Editing a nanobody against a DUF2249 protein

The target, a DUF2249 domain-containing protein from an Ignavibacteriota bacterium, or possibly one domain of it: MAINKITFDHRLNQGDYEAEKIFNTYKKINEGDEIALLTKSDPKKLYYKLFSKTRGSFHWVPLKEGPNEWKVIIEKSLTI

The starting binder, a nanobody: EVQLQASGGGLVQAGGSLRLSCAASRSVISTSNNGWYRQAPGKQRELVASIFSSGRTLYPDSVKGRFAISRDNAENTVYLQMNSLKPEDTAVYYCNTSPPGRLPFWGQGTQVTVSS

Predicted starting complex, target first:
Amino acid sequence: MAINKITFDHRLNQGDYEAEKIFNTYKKINEGDEIALLTKSDPKKLYYKLFSKTRGSFHWVPLKEGPNEWKVIIEKSLTI
Amino acid sequence: EVQLQASGGGLVQAGGSLRLSCAASRSVISTSNNGWYRQAPGKQRELVASIFSSGRTLYPDSVKGRFAISRDNAENTVYLQMNSLKPEDTAVYYCNTSPPGRLPFWGQGTQVTVSS
Repeated sequence: MAINKITFDHRLNQGDYEAEKIFNTYKKINEGDEIALLTKSDPKKLYYKLFSKTRGSFHWVPLKEGPNEWKVIIEKSLTI
Repeated sequence: EVQLQASGGGLVQAGGSLRLSCAASRSVISTSNNGWYRQAPGKQRELVASIFSSGRTLYPDSVKGRFAISRDNAENTVYLQMNSLKPEDTAVYYCNTSPPGRLPFWGQGTQVTVSS
């Protein structure tokens, strides 16, 4: 079964606008699909915003943890 | 809360093998994404293996074909088999567990040193 992966490169943009874009994508993808997020600062604020919109229906999987670059996989999960 | 115990590190000659273990204090391995990471002095901590709740695995090119992540859900443990070790694999290795809706829980590091 193929896993869809959509990448957001937010190294210049952080905030509520980007959270809304991530959430809109989350709504369109299937369980097990992945969103890759790349940032220059700790994306923890986005984690909390996404949690509030999805009630935690995702896995937060870090691939890079700074200090120069963060990369996170958000895997959609319908079980919490 | 999940507590992770990493073990299996040590000193090994180039070309050798090691197996790292990461035991979780709770029965969460089968429903979580689990990963192994490493950090060498002066470098970012980087992913070296991930196993998703689905069983899908992910490796960076630097270790692909040499490292293998696996899990034993009954033992609540994640493993990293490291083969064909090179001096550049020298680092502190960390495991983590990413349960649904949670930020990852991290284990303590275990030192791997590969001599030429």

The site spans target strands bearing Glu34, His59 to Leu63, Ile73 and Glu75, a helix bearing Lys44 and Tyr47, and nearby loops. Numbering is sequential along each chain, not by an antibody scheme. However plausible, the structures and binding effects here are computed, not measured. Each variant is built on and compared with the reference, the best design so far.

1. Might tyrosine in place of Pro100, with aspartate in place of Leu103, both in CDR3, weaken the binder? Prediction: Yes, greatly. Pro100 rests on target His59, and Leu103 on target Lys44, Tyr47 and Trp60. The variant has no reliable pose. A charge beside those rings may be costly, but neither edit can be blamed separately.

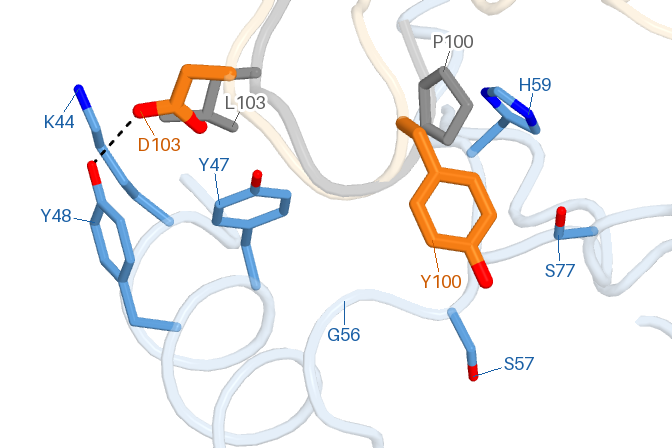
Tyr100 and Asp103 near target Tyr47 and His59, with old side chains gray, new ones orange and target residues blue. Here and below, any dashes link polar atoms that lie close in one sampled model; the text goes by what most predictions agree on, which may be fewer bonds.

2. How would you characterise histidine in place of Arg56, in CDR2? Prediction: Unfavourable; binding suffers. Arginine touches target Ile3 and forms a salt bridge with target Glu34. The variant's placement is uncertain, but histidine, shorter and mostly uncharged, probably cannot keep that bridge.

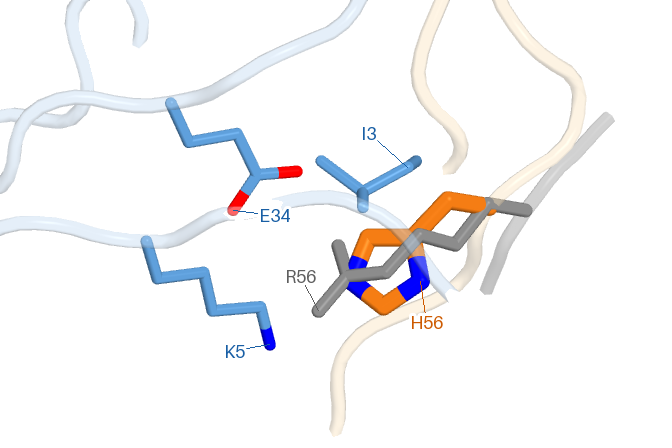
Histidine replacing Arg56, near target Ile3 and Glu34.

3. Does isoleucine in place of Leu103 hurt binding? Prediction: Yes, it does. No dependable pose emerges. Both residues are hydrophobic and alike in size, so branching nearer the backbone may spoil the fit against target Tyr47 and Trp60.

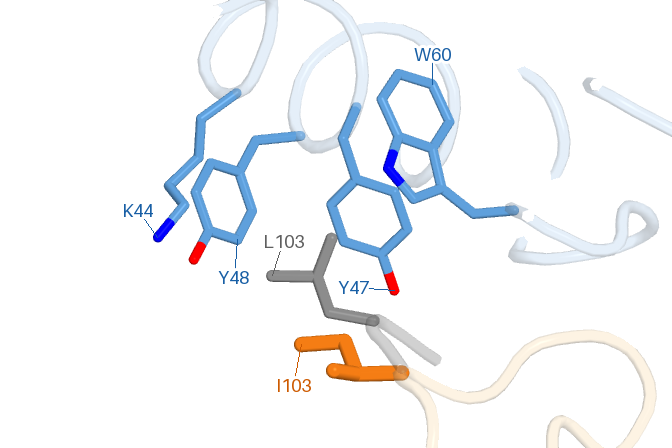
Isoleucine replacing Leu103, near target Tyr47 and Trp60.

4. True or false: proline in place of Leu103 boosts affinity. Prediction: False; affinity goes down. The complex is again uncertain. Proline restricts the backbone and probably lacks leucine's reach toward the target's aromatic rings.

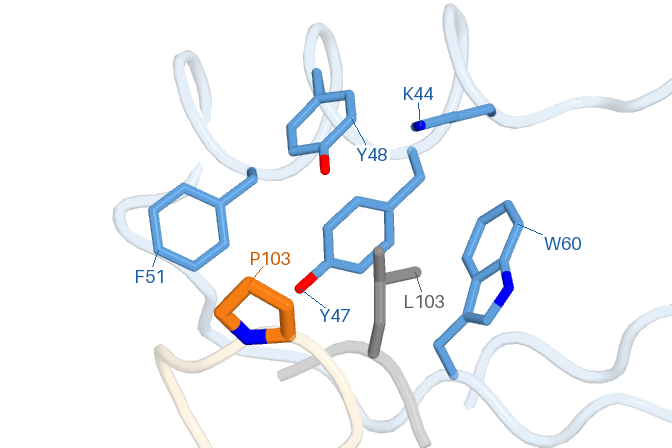
Proline replacing Leu103, near target Tyr47, Phe51 and Trp60.

5. Could you tell me whether glutamine in place of Ser50, in CDR2, weakens the binder? Prediction: Yes, it is weaker. Serine only grazes target Val61. A longer polar side chain may not fit there, though the variant gives no trustworthy pose to check.

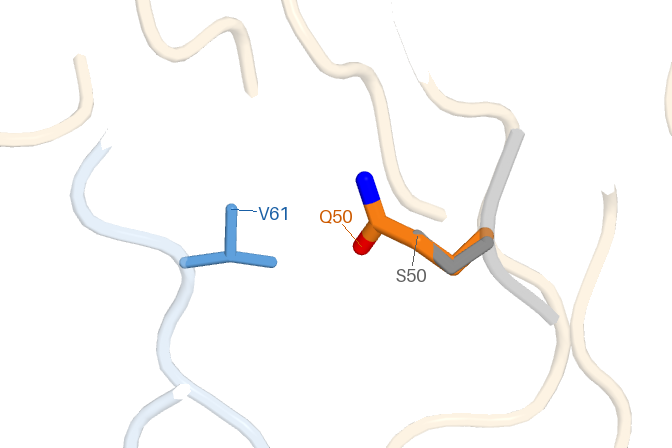
Glutamine replacing Ser50, near target Val61.

6. Characterise the effect of leucine in place of Phe52, in CDR2. Prediction: Unfavourable; binding declines. The ring lies against target Glu34, Ile73 and Glu75. Leucine's position is unresolved, but it may cover that surface less well.

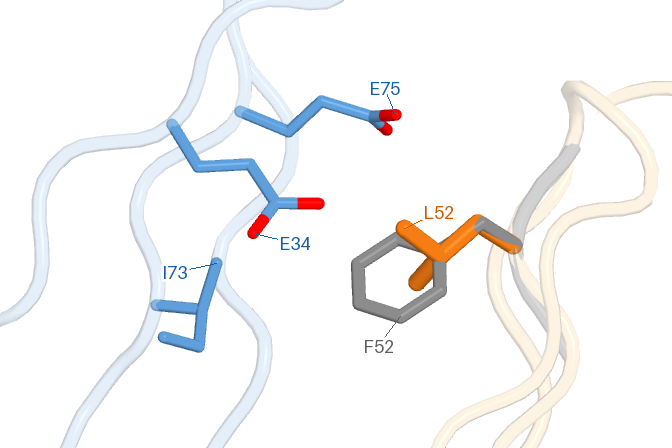
Leucine replacing Phe52, near target Glu34, Ile73 and Glu75.

7. Does histidine in place of Asn33, in CDR1, with tyrosine in place of Arg102, in CDR3, hurt binding? Prediction: No, it helps. His33 keeps asparagine's contact with target Val61 but loses its hydrogen bonds to target His59 and Glu75. The backbones of binder Ser53 and Ser54 now bond to Glu75, perhaps compensating. Position 102 only brushes target Tyr47 and Trp60 either way. Neither edit can take sole credit, and both enter the reference.

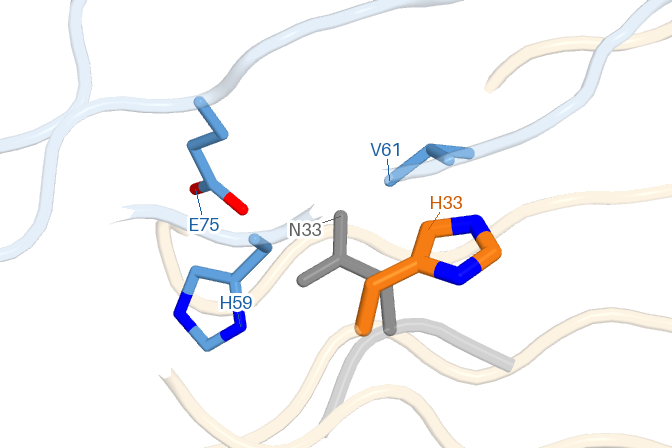
Histidine replacing Asn33, near target His59, Val61 and Glu75.

8. True or false: tyrosine in place of Phe52 raises affinity. Prediction: False; affinity falls sharply. Tyrosine hydrogen-bonds to target Glu34 but loses phenylalanine's packing on target Val61 and Ile73. Binder Ser53 also loses bonds to target His59 and Glu75. Accommodating the hydroxyl may pull CDR2 out of position.

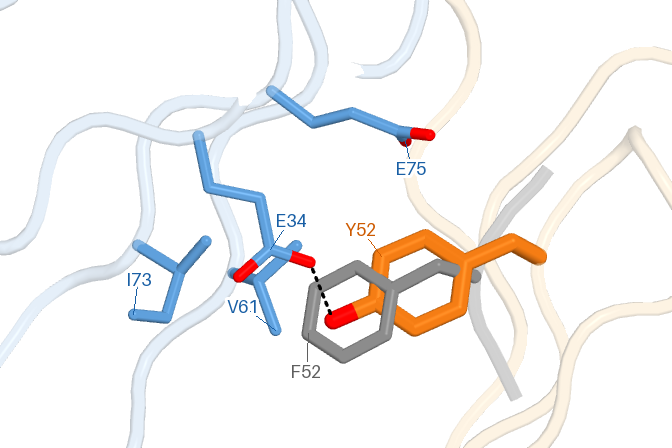
Tyrosine replacing Phe52, near target Glu34, Val61, Ile73 and Glu75.

9. I wonder whether isoleucine in place of Ser98, in CDR3, makes a weaker binder? Prediction: Not weaker; stronger, in fact. Serine's hydrogen bond to the backbone of target Trp60 gives way to packing on Trp60 and Val61, while the backbone bond to target His59 survives. Hydrophobic contact seems worth more here. The reference takes Ile98.

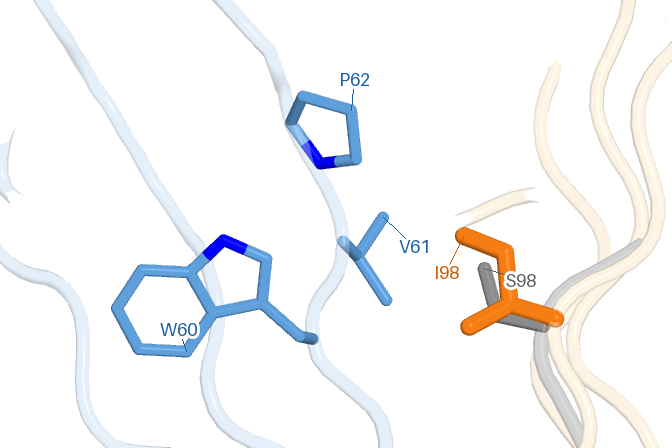
Isoleucine replacing Ser98, near target Trp60 and Val61.

10. What is the effect of leucine in place of Pro100? Prediction: Neutral; binding is about the same. Proline now touches target His59 and Ser77, and leucine adds Ser57 and Phe58, while binder Arg56 leaves target Ile3. The wider contact brings no clear benefit, and Pro100 stays.

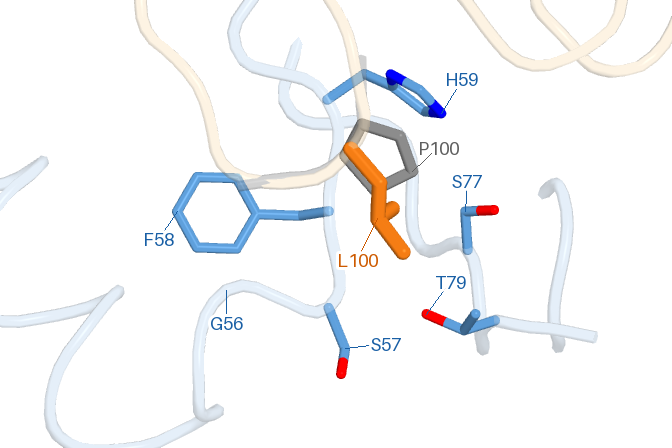
Leucine replacing Pro100, near target Ser57, Phe58, His59 and Ser77.

11. Does tyrosine in place of Leu103 harm binding? Prediction: Yes, it hurts. In this reference leucine contacts target Tyr47 and Trp60. Tyrosine keeps both and adds Lys44, so the contacts do not explain the loss.

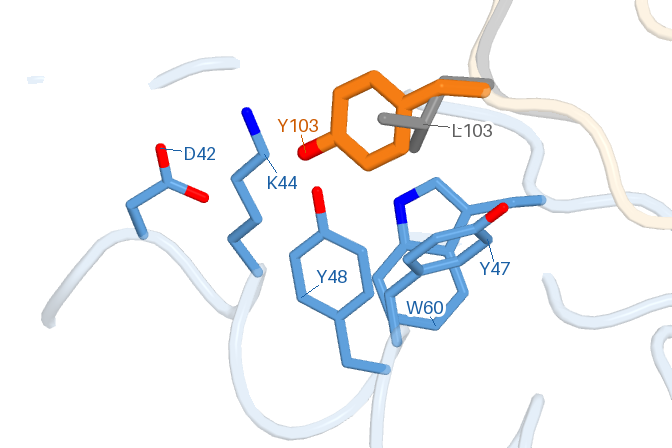
Tyrosine replacing Leu103, near target Lys44, Tyr47 and Trp60.

12. True or false: isoleucine in place of Arg56 improves affinity. Prediction: False; affinity drops steeply, and no convincing pose is found. Arginine sits close to the like charge of target Lys5, but its salt bridge to target Glu34, which isoleucine cannot make, appears to matter more.

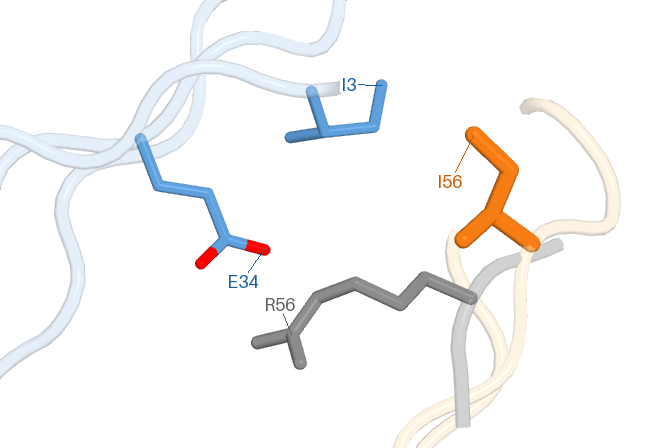
Isoleucine replacing Arg56, near target Ile3 and Glu34.

13. Might arginine in place of Pro100 leave the binder weaker? Prediction: No, it is stronger. Arginine gives up proline's packing on target His59, lies along Ser57, Ser77 and Leu78, and hydrogen-bonds to both the side chain and backbone of Ser77. Leucine offers no such bonds, which may explain the difference. Binder Arg56 also shifts away from target Lys5, though it does so with leucine too. Arg100 joins the reference.

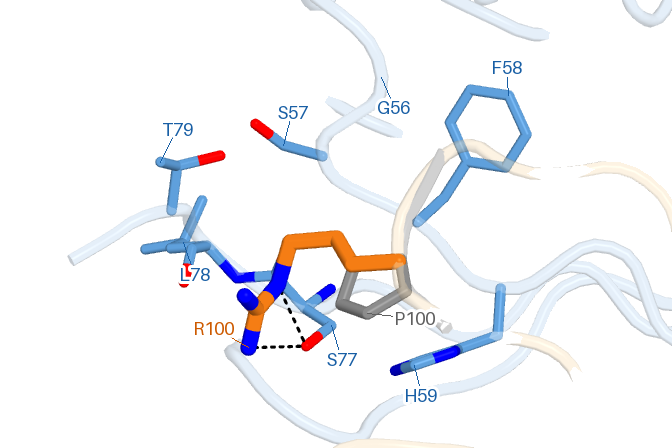
Arginine replacing Pro100, near target Ser57, Ser77 and Leu78.

14. Characterise alanine in place of Ser32, in CDR1, together with phenylalanine in place of Leu103. Prediction: Unfavourable; binding weakens. Position 32 scarcely meets target His59 in either form. Phenylalanine adds target Lys44 and Tyr48 to leucine's partners. The result echoes tyrosine and hints that a ring is too bulky, although the two edits are not separated.

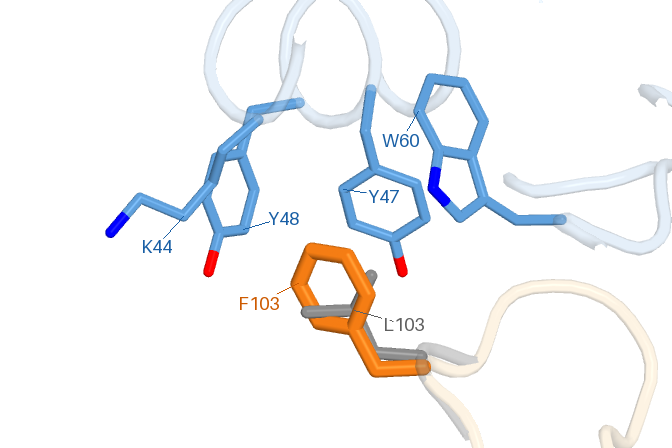
Phenylalanine replacing Leu103, near target Lys44, Tyr47, Tyr48 and Trp60.

15. Does glutamine in place of Tyr102 hurt binding? Prediction: No, binding is essentially unchanged. Both residues only skim target Tyr47 and Trp60, which may explain the tolerance. Around target His59, binder Ser53 and Ile98 lose hydrogen bonds while Arg100 gains contact. The reference keeps Tyr102.

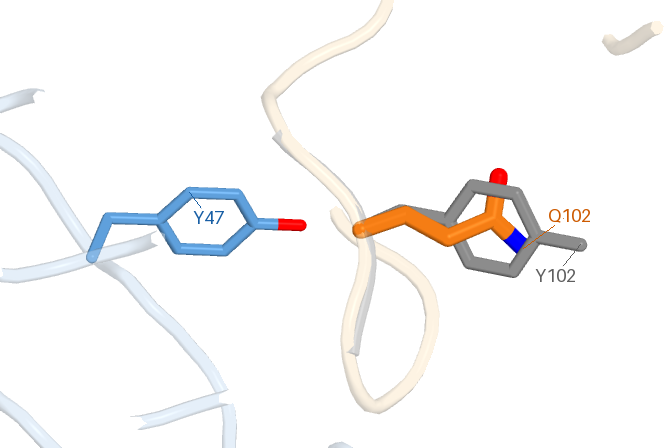
Glutamine replacing Tyr102, near target Tyr47.

16. True or false: valine in place of Ile98 boosts affinity. Prediction: True, affinity goes up. Valine keeps the backbone bond to target His59 and the contact with Trp60, and packs on His59 instead of Val61. Binder Tyr37 gains packing on target Pro62. The smaller hydrophobic side chain may let the surfaces settle together. Val98 is carried forward.

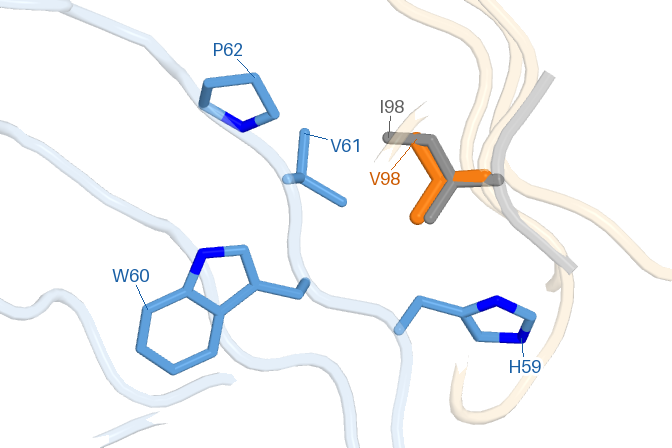
Valine replacing Ile98, near target His59, Trp60, Val61 and Pro62.

The best design overall carries His33, Val98, Arg100 and Tyr102. It has a confidently modelled interface and is predicted to bind far better than the start.

Its sequence: EVQLQASGGGLVQAGGSLRLSCAASRSVISTSHNGWYRQAPGKQRELVASIFSSGRTLYPDSVKGRFAISRDNAENTVYLQMNSLKPEDTAVYYCNTVPRGYLPFWGQGTQVTVSS

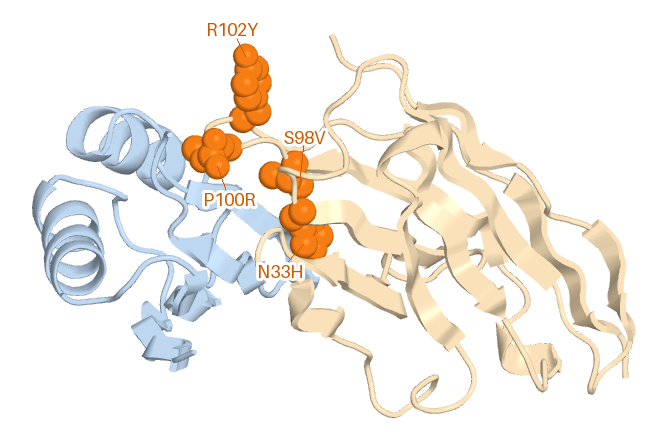
The final complex, with the target pale blue, the binder pale orange and side chains that differ from the start as orange spheres.

What does this target want from a binder? In CDR3, the predictions favour a small hydrophobic residue at 98 against target His59 and Trp60, arginine at 100 to hydrogen-bond with target Ser77, and leucine at 103 against target Tyr47 and Trp60. In CDR2, they favour phenylalanine at 52 over target Val61 and Ile73, and arginine at 56 to pair with target Glu34. His33 and Tyr102 are supported as a pair, though 102 also accepts glutamine.

The modelled interface also includes untested contacts: binder Gly101 bonds to the backbone of target Gly56 and Phe58, binder Ser53 and Ser54 to target Glu75, and framework Arg45 to target Glu65.

The predictions argue against glutamine at 50, leucine or tyrosine at 52, histidine or isoleucine at 56, and every replacement tried at 103, even those that touch more of the target.